# Redesigning a nanobody against a Mobiluncus mulieris protein

The target is the dinitrogenase iron-molybdenum cofactor biosynthesis domain-containing protein from Mobiluncus mulieris.

Target sequence: MIIQVFAVPAVASWFDGFMRGWLKSAPHDILTMQTIAVPGSVAVPGVPVLPPRHLKLDSGAEQVVVFTPEITGEPGVGDLTSLVVSKVWRHGIQPVVALAMDTPLSRRQLAESGLSGVYLLAEQPNRSLEDWGKILGQTWHHD

Starting nanobody, numbered sequentially rather than by an antibody scheme: QVQLQESGGGLVQPGGSLRLSCAASGTIFSYNTMGWYRQAPGKERELVASIIGSDITKYAESVEGRFTISRDNVKNTLYLQMNSLKPEDTAMYYCRDFNYISWGQGTQVTVSS

A model of the two together, with the target as the first chain:
């Protein structure tokens, strides 16, 4: 099963720990990442990026994950979660989950966002990215 | 953007060895998830080996212990070392970059007496 991660550059470093944790729960999955330079993002040395218009869905991906510091709810390319949800919706229905530090959105706003799951690191400050990967790999893996 | 070029295929006897190469051009791929697929005539394309992130390798059960995937980050090249080849390994072999969703053109491997 292919798991496609889209990340804001500032949190691209979450991938290694998250991927290792996911593979403990789902050892046959393939994890991959695109880093998207959305407006307001800051370049990180050594992190290659794509502009939002070049974001590309893998037709073989069965799960999509978004890494962002914050889920803001800004439409279009202003919020990576909004961009990814809109792309997935246009190309078919796949679960989109977000791993973020925090969000100002209410529970109702999140329910209307098109995200299938929202996981906030600030709510579990002692949980490692590897543990998050393990939990999400157990929850969202499809045999 | 990454362009991928496979090489090293050919005709080999059962029990023989080949090393496939996949030269990547363009963006540095040192930490990209990469893989080798194969497709035999009349069959679906199947993943046989992958590198996930920098150093996690995975193999299909049918090739585990015989095939070794590796990467040379200086040459920007992915390898598949294929040992103890069987007629069932006869296929077109494709390299894939999962991050950029790119395929090579393929290289033919034929294992025959």
């Amino acid at each position: 099963m292919i798991i496609q991660v889209f990340a804001v550059p500032a949190v691209a470093s979450w991938f290694d720990g998250f991927m290792r944790g996911w593979l403990k729960s789902a050892p046959h999955d393939i994890l991959t990442m695109q880093t998207i330079a959305v407006p307001g993002s800051v370049a990180v040395p050594g992190v290659p990026v794509l502009p939002p218009r070049h974001l590309k869905l893998d037709s073989g991906a069965e799960q999509v994950v978004v890494f962002t510091p914050e889920i803001t709810g800004e439409p279009g390319v202003g919020d990576l979660t909004s961009l990814v949800v809109s792309k997935v919706w246009r190309h078919g229905i796949q679960p989109v989950v977000a791993l973020a530090m925090d969000t100002p959105l209410s529970r109702r706003q999140l329910a209307e966002s098109g995200l299938s799951g929202v996981y906030l690191l600030a709510e579990q400050p002692n949980r490692s990215l590897e543990d998050w990967g393990k939990i999400l790999g157990q929850t969202w893996h499809h045999d | 953007q990454v362009q991928l070029q496979e090489s090293g295929g050919g005709l080999v006897q059962p029990g023989g060895s080949l090393r496939l190469s996949c030269a990547a051009s363009g963006t540095i791929f040192s930490y990209n998830t990469m893989g080798w697929y194969r497709q035999a005539p009349g069959k679906e394309r199947e993943l046989v080996a992958s590198i996930i992130g920098s150093d996690i390798t995975k193999y299909a059960e049918s090739v585990e212990g015989r095939f070794t995937i590796s990467r040379d980050n200086v040459k920007n090249t992915l390898y598949l070392q294929m040992n103890s080849l069987k007629p069932e390994d006869t296929a077109m072999y494709y390299c894939r970059d999962f991050n950029y969703i790119s395929w090579g053109q393929g290289t033919q491997v034929t294992v025959s007496s």

Every structure and outcome here is a computed prediction, untested by experiment.

## 1. F29Y, S30L, N99F

In the binder's CDR1, Phe29 and Ser30 make no steady contact, while Asn99 in CDR3 hydrogen-bonds to target Thr32, Met33 and Gln34. What happens with F29Y, S30L and N99F?

The modelled interface improves, and this mutant becomes the parent. Phe99 keeps only the backbone hydrogen bond to target Gln34, but its ring packs against Gln34, Thr35, Pro48, Val49 and Leu50. Binder Tyr29 reaches target Gly46, and binder Tyr31 now meets Asp16. Covering a largely hydrophobic patch plausibly repays the lost bonds, though no single mutation can take the credit.

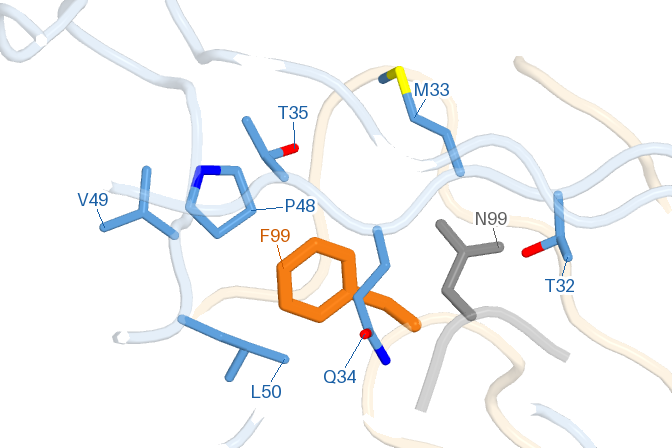
N99F beside target Gln34, Pro48 and Leu50, with the old side chain gray, the new one orange and target residues blue. These views use one predicted model apiece and draw its polar contacts as dashes; a bond that most other predictions lack is treated as absent in the text.

## 2. Y31P, T33G, K58V, Y100F

Binder Tyr31 rests on target Phe15 and Asp16, and Tyr100 on Leu50. Binder Thr33 and Lys58 hydrogen-bond to the target backbone at Leu31 and Pro27, respectively. How does a mutant with Y31P, T33G, K58V and Y100F fare?

It is predicted to bind far worse and has no reliable placement on the target. Glycine and valine cannot form side-chain hydrogen bonds, and proline may distort CDR1, so several causes are possible.

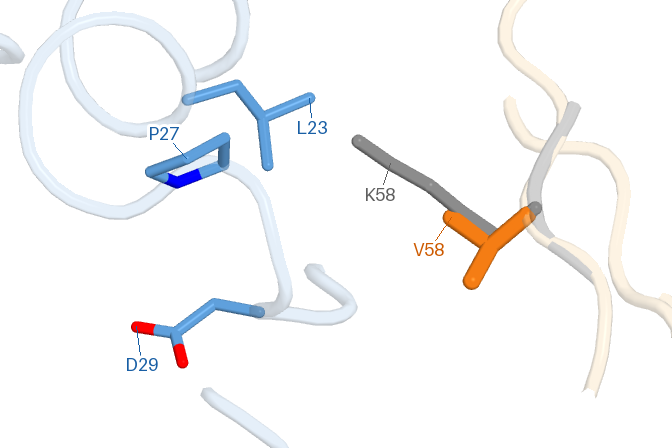
K58V laid onto the parent's pose, near target Leu23, Pro27 and Asp29.

## 3. D55E, R96S, F98H

Salt bridges join binder Asp55 to target Arg20 and binder Arg96 to target Asp58, while Phe98 in CDR3 lies against target Thr32. What do D55E, R96S and F98H do?

Computed binding drops steeply, leaving the pose uncertain. Glutamate preserves the charge at 55, so the likelier culprits are serine, which cannot form a salt bridge, and the more polar ring at 98.

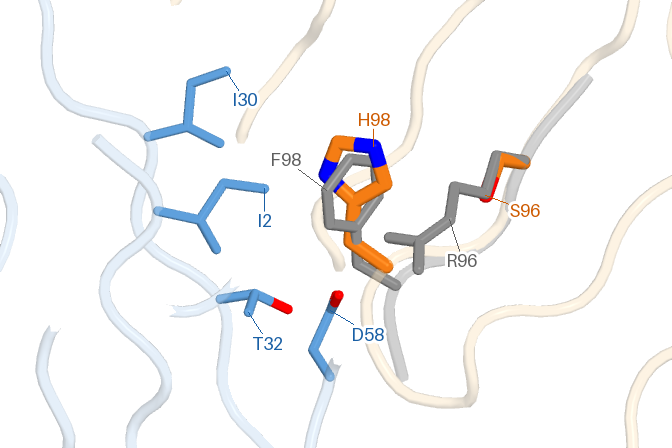
F98H and R96S overlaid on the parent's pose, with target Thr32 and Asp58.

## 4. Y31W, I52S, F98L

Ile52 in CDR2 sits on target Met19, Ile30 and Leu31. What follows from I52S, together with Y31W at the contact with target Phe15 and Asp16 and F98L at the contact with Thr32?

The combination is predicted to impair binding severely, and no dependable complex emerges. A small polar serine probably covers the hydrophobic patch poorly, although either of the other mutations could also be responsible.

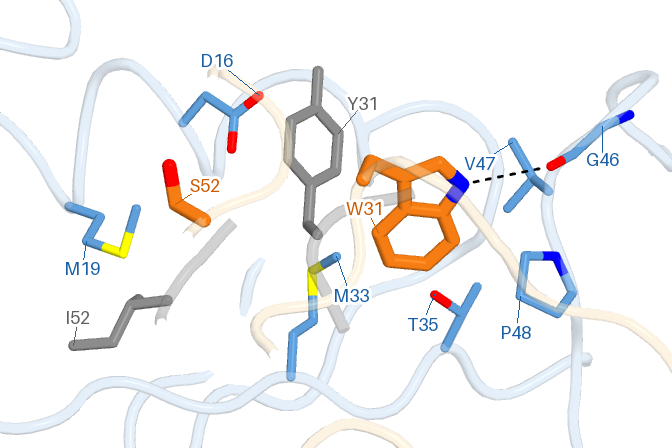
I52S and Y31W with target Asp16, Met19, Met33 and Val47.

## 5. D55S, F98L, Y100D, I101K

Binder Asp55 pairs with target Arg20. In CDR3, Phe98 touches target Thr32, Tyr100 touches Leu50, and Ile101 lies along Lys56 and Asp58. Where do D55S, F98L, Y100D and I101K lead?

Predicted binding is much worse, with no trustworthy pose. In the parent's arrangement, aspartate would face a nonpolar leucine and the new lysine would approach target Lys56 as well as Asp58, so both charges may be poorly accommodated.

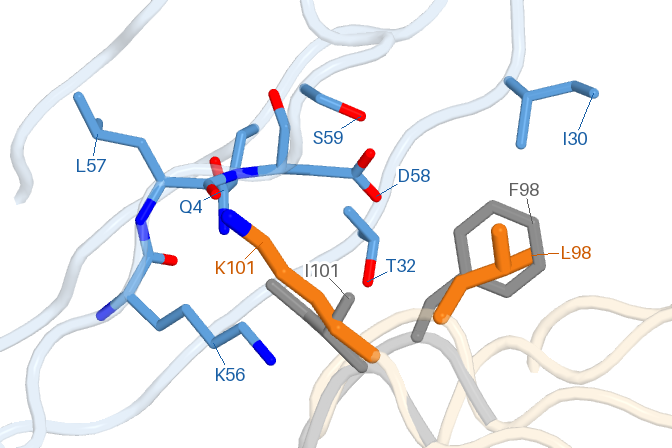
F98L and I101K placed on the parent's pose, near target Thr32, Lys56 and Asp58.

## 6. I28P, S50V, I52F, S54G

Binder Ile28 and Ser54 have no steady partners, Ser50 grazes target Ile30, and Ile52 covers target Met19, Ile30 and Leu31. What is the effect of I28P, S50V, I52F and S54G?

Computed binding goes up, and all four mutations pass into the new parent. Val50 packs against target Ile30, while Phe52 adds target Leu23 to its predecessor's contacts. Fuller hydrophobic coverage may explain the gain, as may altered loop shapes from proline and glycine. The salt bridge from binder Asp55 to target Arg20 disappears, which suggests it is dispensable.

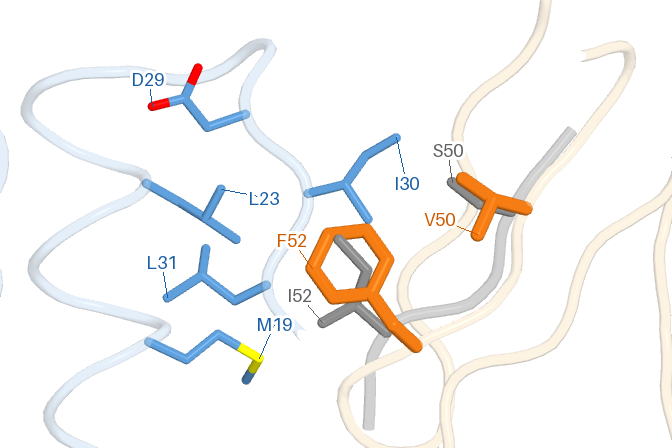
I52F and S50V with target Met19, Leu23, Ile30 and Leu31.

## 7. Y31D, T33S, G53W, I101S

Binder Tyr31 contacts target Phe15 and Asp16, Thr33 bonds to the target backbone at Leu31, Gly53 skims Met19 and Arg20, and Ile101 meets Lys56 and Asp58. How does the complex respond to Y31D, T33S, G53W and I101S?

The modelled interface deteriorates badly, and the nanobody adopts a different pose. Its Asp31 and Ser33 bond to target Ser13 and Trp14, its Trp53 settles around Ala10, and its Ser101 moves to Pro125 and Arg127. Tryptophan may be too bulky for the original arrangement, and the fresh contacts evidently do not compensate.

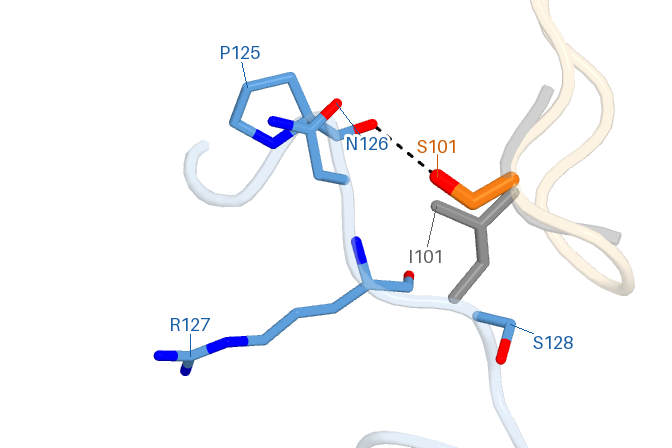
I101S near target Pro125, Arg127 and Ser128, with the parent laid onto the mutant's pose.

## 8. Y31I, F52L, F98L

The binder's Tyr31 ring lies on target Phe15 and Asp16, Phe52 on the patch around Met19, and Phe98 on Thr32. What if Y31I, F52L and F98L make all three aliphatic?

The mutant is predicted to bind much worse and cannot be placed with confidence. Hydrophobicity alone seems insufficient at one or more of these positions, but the result does not say which.

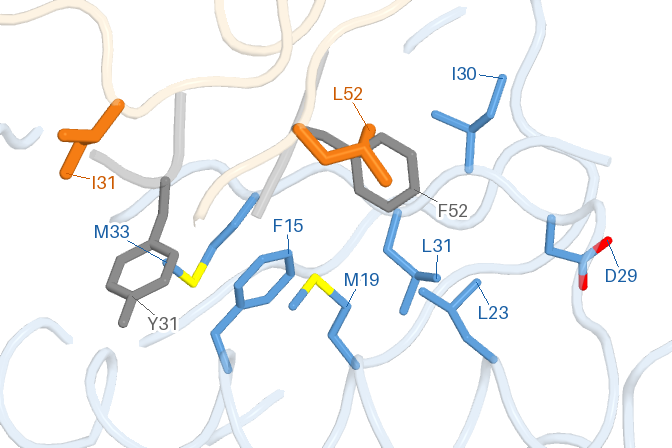
F52L and Y31I superimposed on the parent's pose, with target Phe15, Met19 and Ile30.

## 9. D55F, I56T, F99R, I101L

Binder Asp55 now lacks a steady partner. Ile56 touches target Met19 and Leu23, Phe99 covers Gln34 and Pro48 through Leu50, and Ile101 meets Lys56 and Asp58. What comes of D55F, I56T, F99R and I101L?

A large fall in computed binding follows, without a credible pose. Threonine and arginine bring polarity to two largely nonpolar patches, which is a plausible cause.

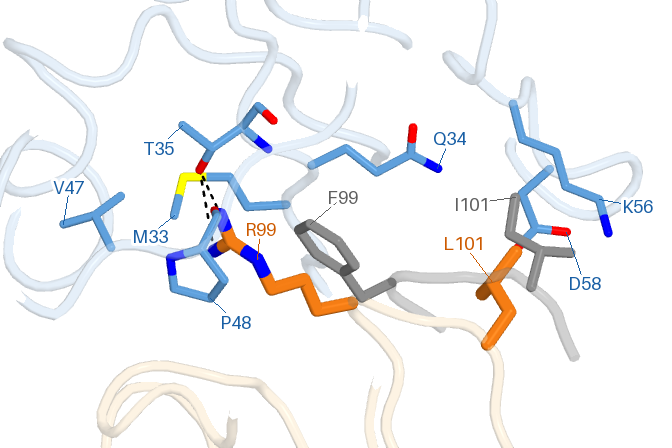
F99R and I101L with target Gln34, Pro48, Lys56 and Asp58.

## 10. Y31G, F52Y, G53S, F98Y

Binder Tyr31 leans on target Phe15 and Asp16, Phe52 fills the Met19 patch, Gly53 brushes its edge, and Phe98 contacts target Thr32. How does the balance shift with Y31G, F52Y, G53S and F98Y?

The modelled interface deteriorates sharply. Tyr52 gains a hydrogen bond to the backbone of target Leu31, Ser53 bonds to Asp16, and Tyr98 adds contact with Ile30, but Gly31 holds nothing. Losing the ring at 31 may outweigh these gains, or the new hydroxyls may be costly to bury.

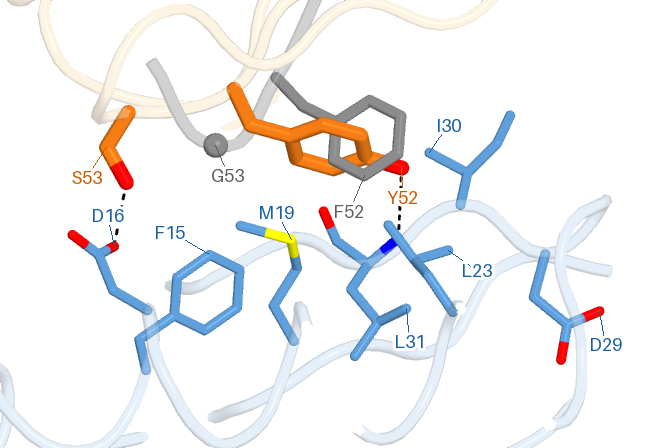
F52Y and G53S with target Asp16, Met19 and Leu31.

## 11. Y31L, I56L, Y100K

Binder Tyr31 and Ile56 lie along the target helix, at Phe15 and Asp16 and at Met19 and Leu23, while Tyr100 covers target Leu50. What should we expect from Y31L, I56L and Y100K?

They are predicted to impair binding greatly, and the pose is unresolved. Leucine may fit the helix less closely, and lysine puts a charge near a nonpolar residue.

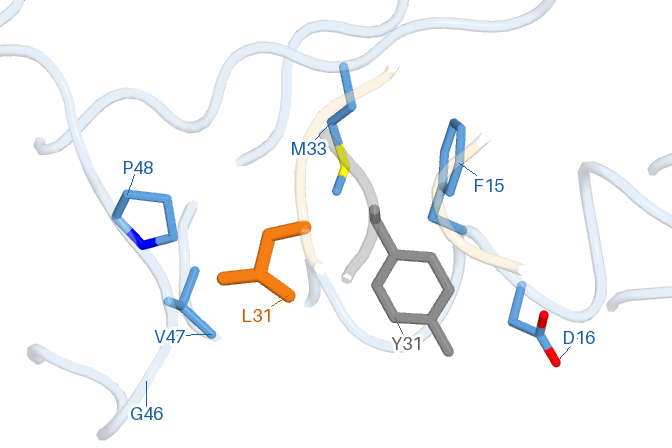
Y31L laid onto the parent's pose, beside target Phe15, Asp16 and Met33.

## 12. Y29F, F99Y, I101G

Binder Tyr29 touches target Met33 and Pro48, Phe99 spans Gln34 and the Pro48 loop, and Ile101 rests on Lys56 and Asp58. Which way do Y29F, F99Y and I101G move the prediction?

Computed binding goes far down, with no convincing placement. Glycine removes the packing side chain at 101 and may loosen CDR3, though the hydroxyl lost at 29 or added at 99 could matter too.

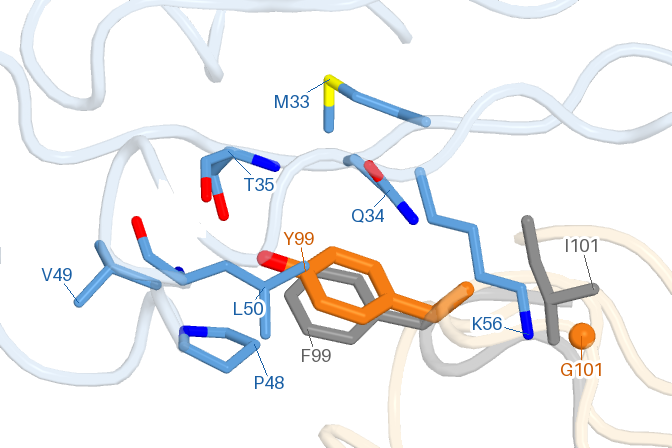
F99Y and I101G overlaid on the parent's pose, with target Gln34, Pro48 and Lys56.

## 13. Y31H, I56Y, I101Y

Y31H changes the binder ring facing target Phe15 and Asp16. I56Y enlarges the side chain on target Met19 and Leu23, and I101Y the one on Lys56 and Asp58. How do these aromatics perform?

This mutant is predicted to bind far worse, and its position on the target is uncertain. Tyrosines may crowd sites that suit compact isoleucines, while histidine offers less surface at 31.

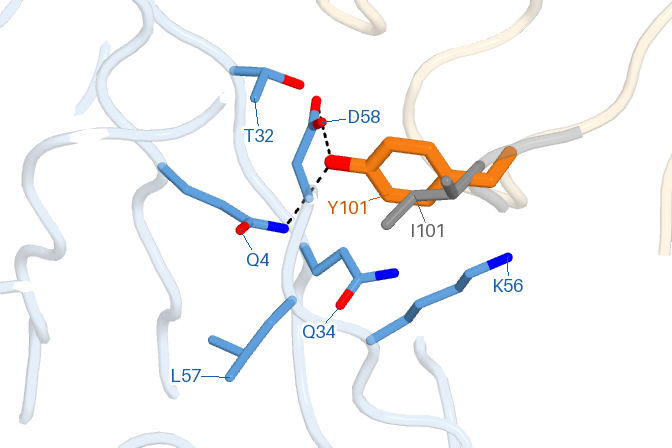
I101Y with target Gln4, Lys56 and Asp58.

## 14. Y29H, Y31N, F52W, D55S

Binder Tyr29 meets target Met33 and Pro48, Tyr31 meets Phe15 and Asp16, Phe52 occupies the Met19 patch, and Asp55 is free. What results from Y29H, Y31N, F52W and D55S?

The modelled interface deteriorates greatly. His29 retains only target Pro48, and Asn31 has no steady contact. Trp52 bonds to the backbone of target Leu31, but binder Thr33 loses its own bond there and Ile56 leaves the helix. Tryptophan may displace its neighbours just as CDR1 loses packing.

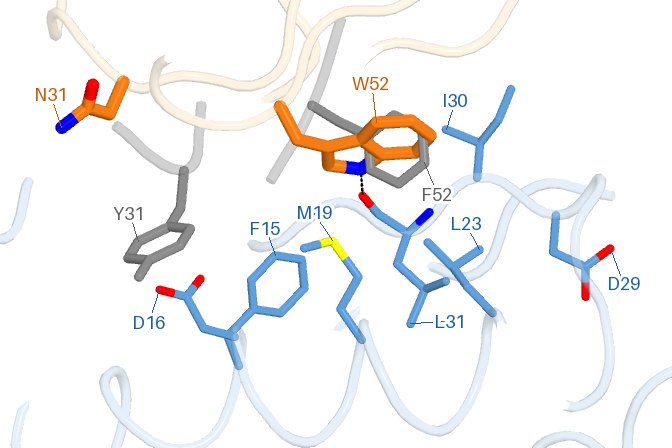
F52W and Y31N with target Phe15, Asp16, Met19 and Leu31.

## 15. Y31L, I56W, I101E

With binder Tyr31 and Ile56 on the target helix, and Ile101 against target Lys56 and Asp58, what do Y31L, I56W and I101E bring?

Predicted binding falls a long way, and no pose is well supported. Glutamate could pair with target Lys56 but may be repelled by Asp58, and both helix contacts are reshaped at once.

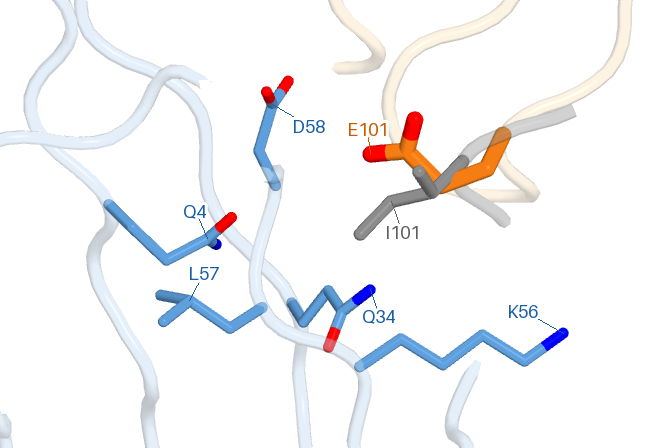
I101E beside target Lys56, Leu57 and Asp58.

## 16. M34R, F52L, G53S

Binder Met34 makes no steady contact, Phe52 covers target Met19, Leu23, Ile30 and Leu31, and Gly53 only brushes Met19 and Arg20. What happens with M34R, F52L and G53S?

The mutant is predicted to bind better and becomes the parent. Leu52 touches only target Met19, but Ser53 packs against Phe15 and hydrogen-bonds to Asp16. Binder Leu30 gains a backbone hydrogen bond with target Gly46, and Tyr31 reaches Ala12. A smaller residue at 52 may let CDR1 settle closer. Arg34 has no steady partner, so contacts do not explain its role.

F52L and G53S appeared separately in mutants 8 and 10, both of which also replaced Tyr31 and Phe98. A poor combination therefore need not condemn each of its members.

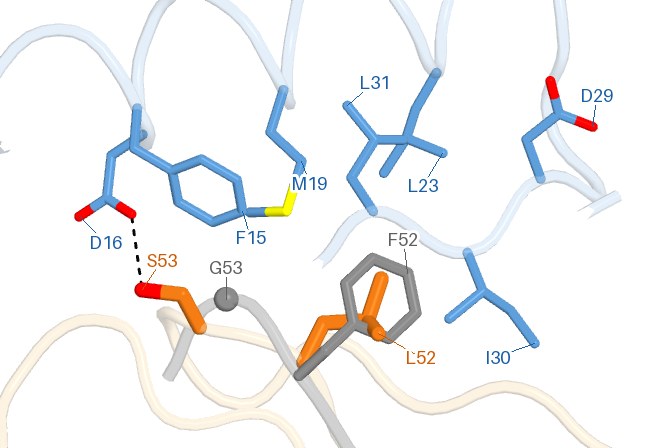
F52L and G53S with target Phe15, Asp16 and Met19.

## 17. Y29R, Y31S, L52Q, S53L

Binder Tyr31 now nestles among target Ala12, Ser13, Phe15, Asp16, Met33 and Val47. Tyr29 touches target Pro48, Leu52 touches Met19, and Ser53 bonds to Asp16. How do Y29R, Y31S, L52Q and S53L compare?

Computed binding goes down heavily. Arg29, Gln52 and Leu53 all find contacts, but Ser31 finds none, and the hydrogen bonds to target Asp16 and Gly46 vanish. Emptying the site of Tyr31 probably loosens CDR1.

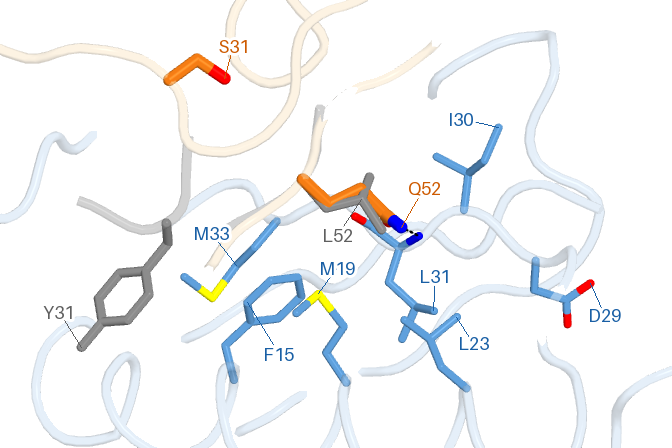
L52Q and Y31S with target Phe15, Met19, Ile30 and Leu31.

## What the predictions favor

The best design is mutant 16, which has a confidently modelled interface and is predicted to bind far better than the start. It carries I28P, F29Y, S30L, M34R, S50V, I52L, G53S, S54G and N99F.

Final sequence: QVQLQESGGGLVQPGGSLRLSCAASGTPYLYNTRGWYRQAPGKERELVAVILSGDITKYAESVEGRFTISRDNVKNTLYLQMNSLKPEDTAMYYCRDFFYISWGQGTQVTVSS

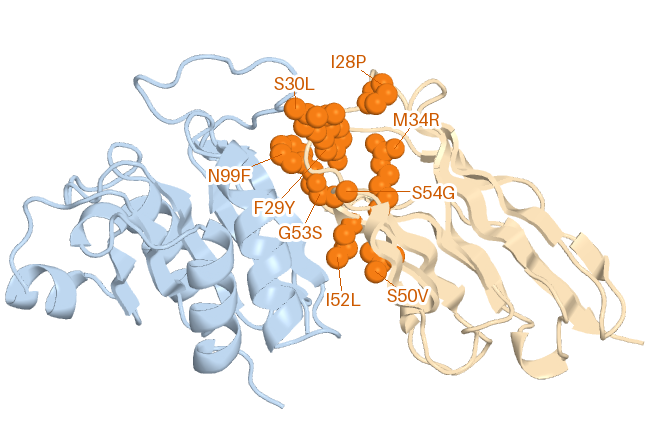
The final complex, with the target pale blue, the binder pale orange and side chains that differ from the start as orange spheres.

In CDR1, the predictions favor Tyr31 against target Phe15 and Asp16. Every mutant replacing it fares far worse, although each carries other mutations too. Binder Tyr29 and Leu30 hold the target loop around Gly46 and Pro48, and Thr33 bonds to the target backbone.

In CDR2, they favor nonpolar side chains at 50, 52 and 56 over target Ile30, Met19 and Leu23, with leucine or phenylalanine at 52. A small hydrogen-bonding serine at 53 suits target Asp16, and binder Lys58 reaches the backbone of Pro27. The Asp55 salt bridge appears optional.

In CDR3, they favor Phe99 and Tyr100 on the target's hydrophobic Pro48 to Leu50 stretch, Phe98 on Thr32, Ile101 along Lys56 and Asp58, and Arg96 paired with target Asp58. With the caution that no mutation is tested alone, they argue against replacing Tyr31 or Phe98, removing Arg96, putting charges at 99 to 101, or adding bulky rings at 53, 56 and 101.